# A nanobody series against YdfA

An arginine projecting from a helix, with a glycine beside it and a glutamate one turn along, marked the site on YdfA, a protein from Enterobacterales. Variants of a nanobody (VHH) were ranked against this site, each compared with its parent, the best design at that point. All structures and outcomes were computed, and none was measured by experiment.

Target sequence: MDEKEVNFSLSYEQLTRIAEERIRECNLDKNGYLYGRELEKASALLLFWHRLAISGYTRVTGNERVEADLARLKALIVGKEV

Starting nanobody: QWQLVESGGGLVQAGGSLRLSCTASGFTVGNHVMGWYRQTAGNEREWVAFILPEGLTVYADSVKGRFTISRDNAKNTVYLQMNSLKPEDTAVYYCAAFVMTGGRDHDYWGQGTPVTVSS

Predicted starting complex, target first:
């Protein structure tokens, strides 16, 4: 009994919403001394979300949704791409 | 024992260029937010540019279009290419790494490399 693998599930949308909420909680005020630290936090959240998203997405072709959400979440961290 | 070593500072005339280098030991630069700060006498350090693990970059408004941050993961080195230098860019430049582990924040700083821009 204790050796059995426990399985659970989240929808892709729920996973992505949770990640977005945590990224939005970072204080990305460019005027603060802590800006570098908040960038590190936001980046770590993004990369973790991305690893989970590509690991859980079972389609062999087309990860356009994951790529679109990646671009959108990147924009939350640094604004429009520069 | 994480260490950052800067190089490339010096004296340059206004309009000139310099490239600063920051080589890390003890950690992989590509896994963390790396950046450059600068400090003038009597003032707090101000951030100049950051590069994120995913490759995103941000610049202070005062240097946008003139400075470029980049990373060479094979050499474990971050660069700051400074073009169109102005006397106002005169400062000591510091490389920084920001790390969050185990509920504690660790900021790592280089020794600083002086840059003087003469008019």

Numbering is sequential along each chain and follows no antibody scheme.

## The helix around target Arg37 and Glu40

The first design changed binder valine 33 to tyrosine and threonine 57 to tyrosine. Val33, in CDR1, had rested on target Leu39 and Glu40, with a backbone hydrogen bond to Glu40, while Thr57, in CDR2, only grazed target Val82. In this variant, predicted binding was far weaker than in the parent. No reliable pose emerged. A tyrosine ring may have been too large for the space at position 33, but neither replacement was tried alone.

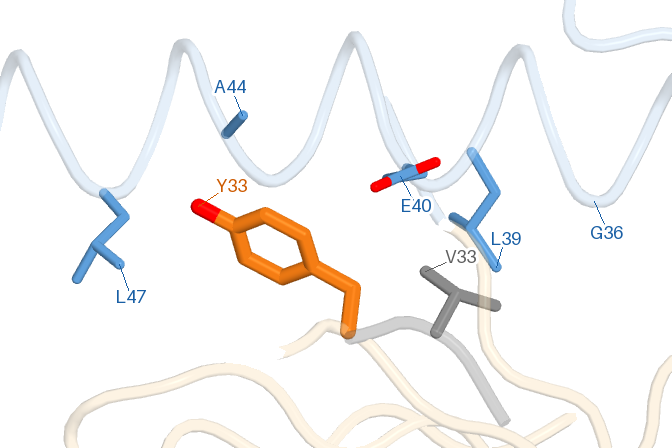
Valine 33 to tyrosine near target Leu39 and Glu40, with the old side chain gray, the new one orange and target residues blue. Here and below, any dashes link polar atoms that lie close in one sampled model; the description keeps to bonds found in a majority of the models.

Next came phenylalanine 98 to arginine in CDR3, where the ring had lain over target Gly36 and Arg37. Introduced into the parent, it produced a large loss in predicted binding. The nanobody could not be placed with confidence. Glycine leaves a flat patch of helix that suits a ring, and arginine probably gave up that fit while bringing a positive charge next to Arg37.

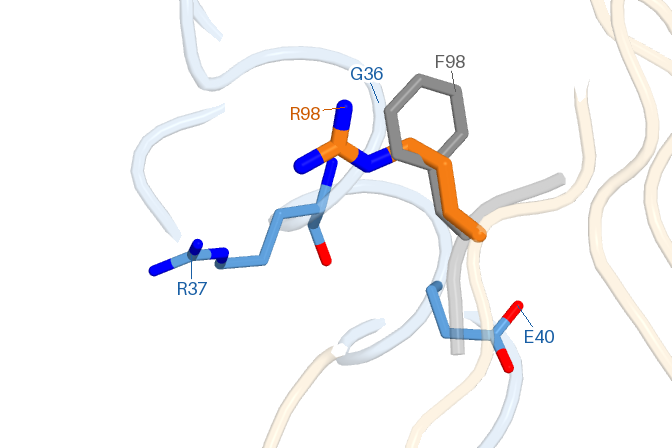
Phenylalanine 98 to arginine, with target Gly36, Arg37 and Glu40.

Another design combined valine 33 to arginine with phenylalanine 50 to isoleucine. Val33 had sat against target Leu39 and Glu40, and Phe50, in CDR2, against target Tyr35, Gly36 and Leu39. The expected effect on affinity was strongly detrimental. There was no dependable structure to inspect. Arginine could in principle pair with Glu40, but crowding at position 33, loss of the ring at 50, or both may have outweighed any attraction.

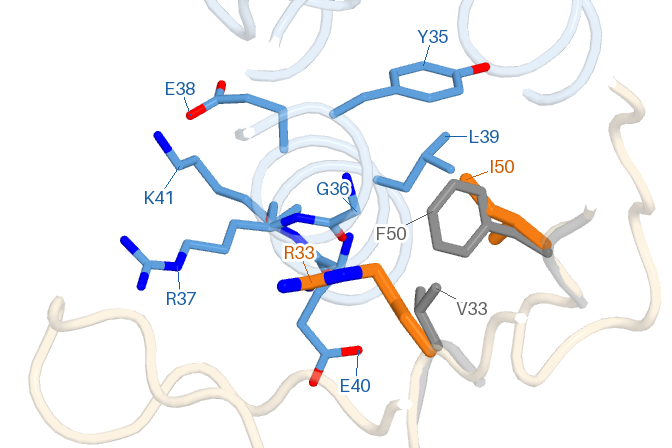
Valine 33 to arginine and phenylalanine 50 to isoleucine, laid onto the parent's pose beside target Tyr35, Gly36, Leu39 and Glu40.

## The flanks, at target Lys74 and Arg37

Glutamate 54 to lysine in CDR2 was paired with aspartate 105 to tyrosine in CDR3. Glu54 had hydrogen bonded to target Ser43 and touched Leu46 and Lys74, while Asp105 had leaned on target Arg37. The pair was predicted to strengthen the interaction, and this design became the parent.

Lys54 reached target Leu47, His50 and Lys74, with a hydrogen bond to His50 and a backbone hydrogen bond to Lys74. Tyr105 lay against target Arg37 and Glu40 and hydrogen bonded to the Arg37 backbone. Binder Pro53 also met target Ser43, and binder Met100 gained a backbone hydrogen bond to Glu40. Broader contact on both flanks plausibly helped, though the share of each replacement was unknown.

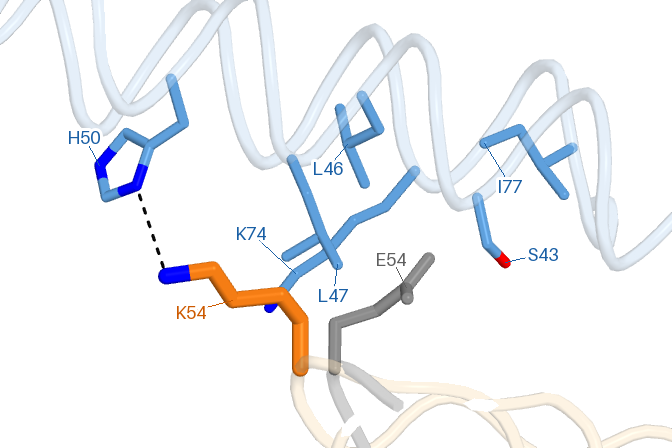
Glutamate 54 to lysine, with target Ser43, Leu46, Leu47, His50 and Lys74.

Leucine 56 to tyrosine altered a CDR2 residue that had rested on target Lys74 and Val78. The computed binding call was essentially no change, so the parent kept its leucine. Tyr56 touched the same two residues. Elsewhere, binder Leu52 gained contact with target Ser43 and Val78, while the backbone hydrogen bonds of binder Lys54 and Met100 disappeared. The position apparently had room for a ring but drew no net benefit from it.

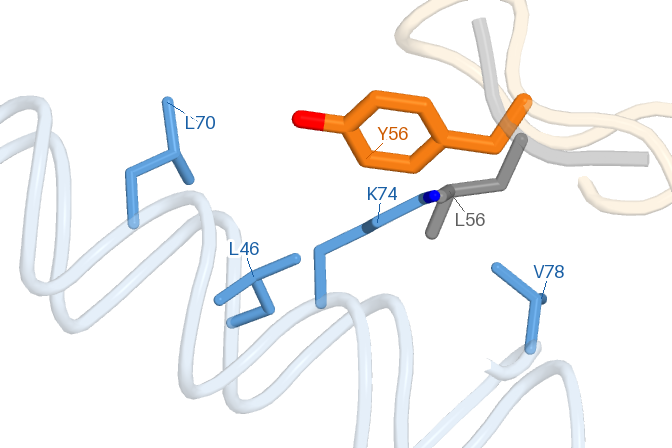
Leucine 56 to tyrosine, with target Leu46, Leu70, Lys74 and Val78.

Tyrosine 105 to leucine replaced the binder side chain that had covered target Arg37 and Glu40 and bonded to the Arg37 backbone. In this variant the modelled association was stronger than in the parent, and Leu105 was carried forward with Lys54. Leucine gave up the hydrogen bond but touched target Lys41 as well as Arg37 and Glu40. Binder Asn31 and His32 settled against target Leu47 and Glu40 respectively, and binder Tyr37 hydrogen bonded to the backbone of target Tyr33. Long charged side chains have hydrocarbon stems, and leucine may have fitted among these better than a rigid ring.

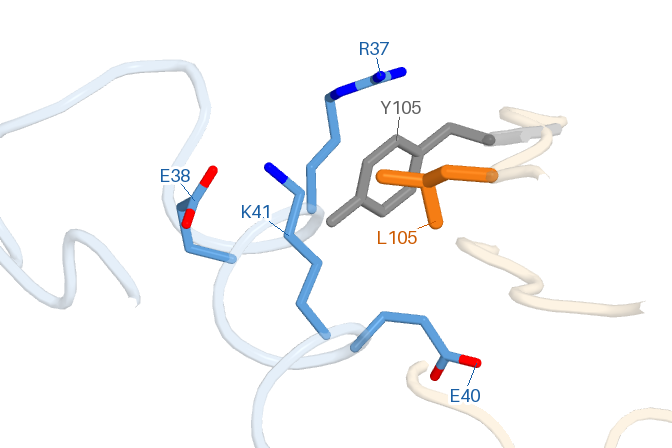
Tyrosine 105 to leucine, with target Arg37, Glu38, Glu40 and Lys41.

## The patch at target Tyr35, Gly36 and Leu39

Phenylalanine 50 to lysine was tried together with leucine 52 to isoleucine. Binder Phe50 had covered this patch, and Leu52 had shared its contact with target Leu39. Made in the parent, these replacements produced a steep loss in computed binding. No trustworthy pose was found. A charge on a nonpolar surface was the likelier culprit, although the change at 52 could have contributed.

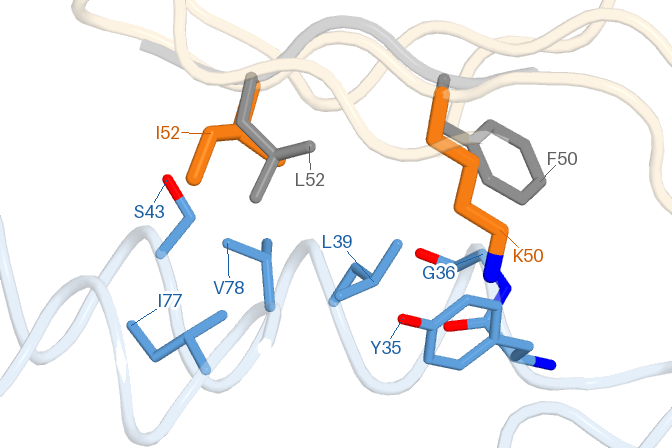
Phenylalanine 50 to lysine and leucine 52 to isoleucine, laid onto the parent's pose near target Tyr35, Gly36, Leu39 and Ser43.

The following design carried phenylalanine 50 to glutamine and methionine 100 to asparagine. Phe50 had occupied the same patch, while Met100, in CDR3, had stretched across target Glu40, Lys41 and Ala44. The predicted effect on affinity was severely detrimental. The bound arrangement was left uncertain. Both replacements exchanged a sizeable nonpolar group for a smaller amide, so packing may have suffered at either position.

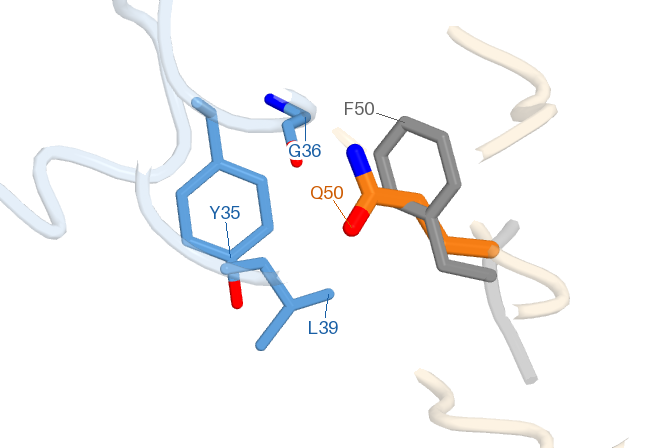
Phenylalanine 50 to glutamine, with target Tyr35, Gly36 and Leu39.

## CDR3 around target Arg37

Aspartate 107 to lysine reversed the charge of a binder residue that had formed a salt bridge with target Arg37. The main finding was that it greatly weakened the modelled interaction. Although its new contacts could not be determined, lysine presumably turned an attraction into a repulsion.

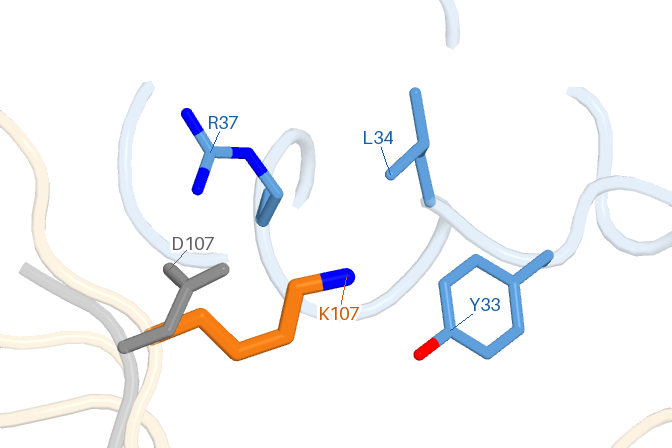
Aspartate 107 to lysine, laid onto the parent's pose beside target Tyr33, Leu34 and Arg37.

Aspartate 107 to glycine removed the same salt-bridging side chain without adding a positive charge. The predicted binding call was a large loss. Again no credible pose resulted. Repulsion could not explain this case, which suggested that the salt bridge itself mattered, though glycine may also have loosened the loop.

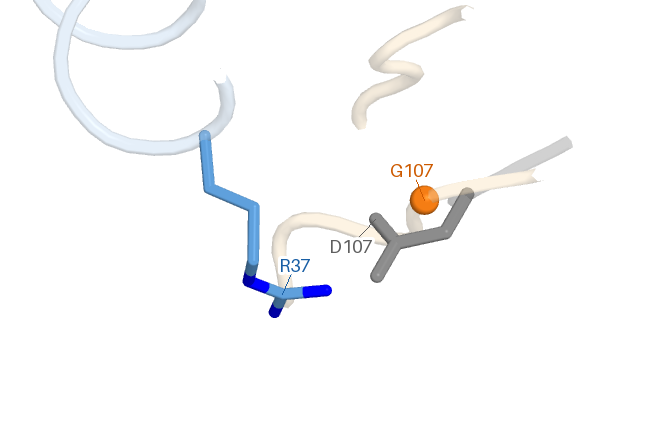
Aspartate 107 to glycine, laid onto the parent's pose beside target Arg37.

Leucine 56 to threonine was combined with phenylalanine 98 to valine. Leu56 had touched target Lys74 and Val78, and Phe98 had by then spanned target Gly36, Arg37 and Glu40. In this variant, the expected hold on the target was far weaker than in the parent. The complex could not be modelled reliably. The shorter side chains may have failed to reach their partners, and the earlier arginine result cast suspicion on position 98 without clearing position 56.

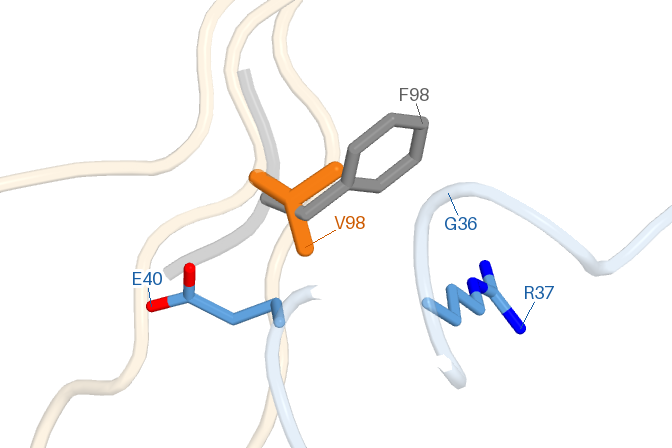
Phenylalanine 98 to valine, with target Gly36, Arg37 and Glu40.

## CDR2 across the target helices

Leucine 52 to isoleucine was then made alone, at a binder position that had contacted target Leu39. Introduced into the parent, it produced a loss in predicted binding, milder than when Lys50 accompanied it. Ile52 still touched Leu39, but binder Asn31, Arg45 and Lys54 lost their respective contacts with target Leu47, Tyr33 and Leu70. Branching closer to the backbone may have shifted how the whole nanobody sat.

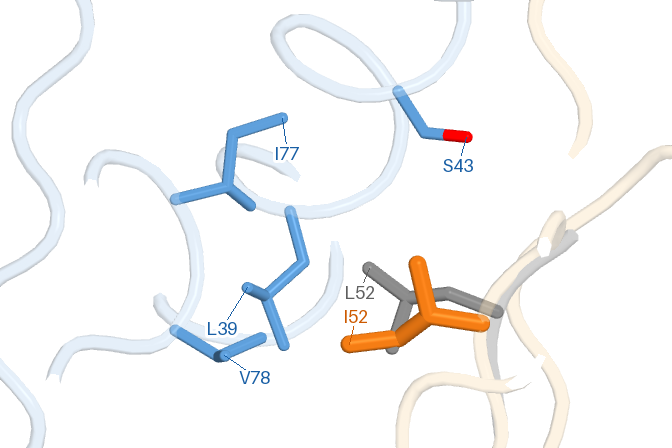
Leucine 52 to isoleucine, with target Leu39, Ser43, Ile77 and Val78.

Another design joined leucine 56 to glutamine with leucine 105 to glutamate. Leu56 had lain on target Lys74 and Val78, and Leu105 on target Arg37, Glu40 and Lys41. The computed effect on affinity was detrimental. Gln56 kept both neighbours and hydrogen bonded to the Lys74 backbone, and Glu105 formed salt bridges with Arg37 and Lys41. However, binder Asn31, His32 and Arg45 lost packing contacts. The new polar bonds perhaps failed to repay the cost of shedding water and giving up nonpolar contact.

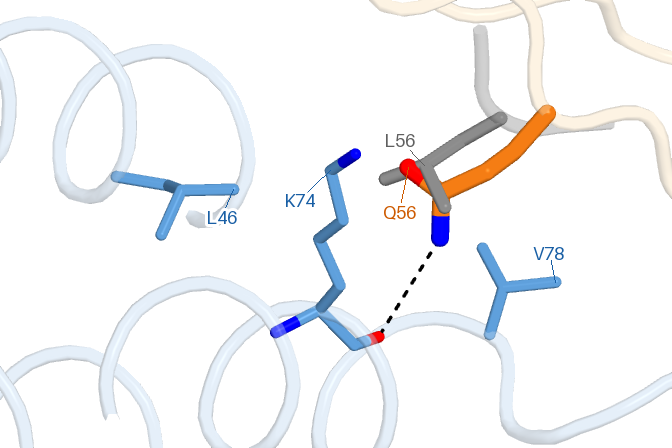
Leucine 56 to glutamine, with target Leu46, Lys74 and Val78.

Phenylalanine 50 to asparagine came with methionine 100 to valine. The ring had covered target Tyr35, Gly36 and Leu39, and the methionine target Glu40, Lys41 and Ala44. Together the replacements sharply weakened the predicted interaction. No convincing pose remained. Every design lacking Phe50 had fared this way, which pointed to a need for the ring, but each had also carried a second replacement.

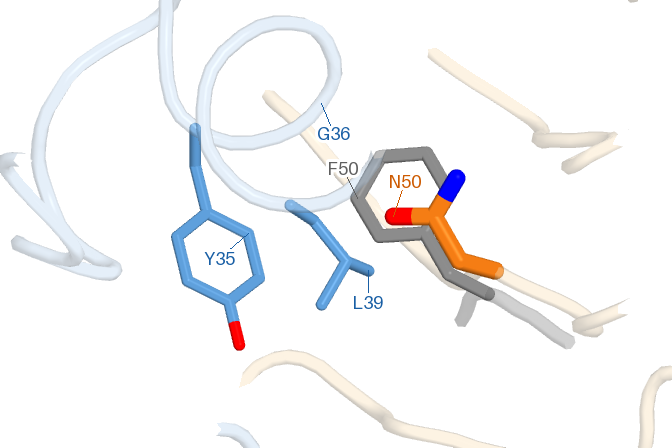
Phenylalanine 50 to asparagine, with target Tyr35, Gly36 and Leu39.

Leucine 56 to isoleucine and valine 58 to isoleucine followed as a pair. Leu56 had contacted target Lys74 and Val78, whereas Val58 had only brushed target Tyr35 and Leu39. The modelled binding call was a loss. Ile56 retained its partners and Ile58 pressed on Tyr35, Leu39 and Val78, but binder Lys54 lost packing against target His50 and Leu70, as did binder Asn31 against target Leu47. Extra bulk or altered branching may have lifted neighbouring parts of the interface.

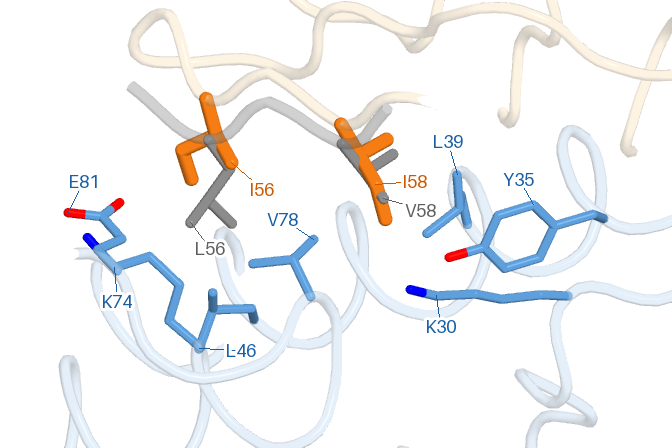
Valine 58 to isoleucine and leucine 56 to isoleucine, with target Tyr35, Leu39, Lys74 and Val78.

Lysine 54 to phenylalanine was paired with glycine 55 to glutamate. Lys54 had lain along target Leu47, His50, Leu70 and Lys74, with hydrogen bonds to His50 and Lys74, while Gly55 had no consistent partner. The pair was expected to strengthen the interaction, and both replacements were kept. Phe54 lost the hydrogen bonds but retained those neighbours and added target Leu46, and Glu55 made no lasting contact. A ring in this leucine-rich hollow was the likely source of the gain, although no design separated the two replacements.

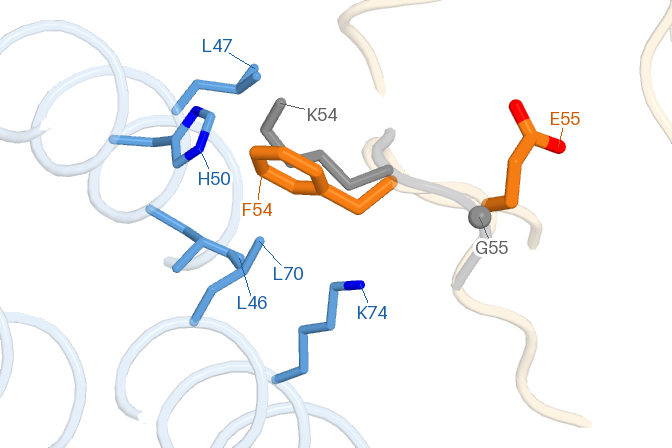
Lysine 54 to phenylalanine and glycine 55 to glutamate, with target Leu46, Leu47, His50, Leu70 and Lys74.

## The whole interface

The best design differed from the start by Phe54, Glu55 and Leu105. It ranked far above the start in predicted binding, and its interface was modelled with confidence.

Best design: QWQLVESGGGLVQAGGSLRLSCTASGFTVGNHVMGWYRQTAGNEREWVAFILPFELTVYADSVKGRFTISRDNAKNTVYLQMNSLKPEDTAVYYCAAFVMTGGRLHDYWGQGTPVTVSS

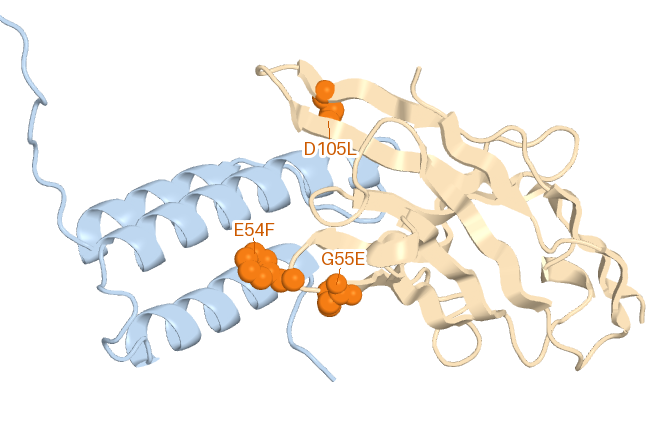
The final complex, with the target pale blue, the binder pale orange and side chains that differ from the start as orange spheres.

The predictions favored a largely nonpolar binder surface with one well-placed salt bridge. At its centre, binder Phe50 and Phe98 laid rings on the helix around target Gly36, a small Val33 fitted against target Leu39 and Glu40, and binder Asp107 paired with target Arg37. The evidence was most direct for positions 98 and 107, since Val33, Phe50 and the nearby Met100 were replaced only in combinations.

On the flanks, the preferred binder residues were an aromatic at 54 facing the target's leucines, leucine at 105 against the stems of charged side chains, leucine rather than isoleucine at 52, and either leucine or tyrosine at 56. Designs ranked lower when they removed a central ring, enlarged position 33, lost the acid at 107, put isoleucines into CDR2, or traded the leucines at 56 and 105 for polar residues, even when new hydrogen bonds and salt bridges formed.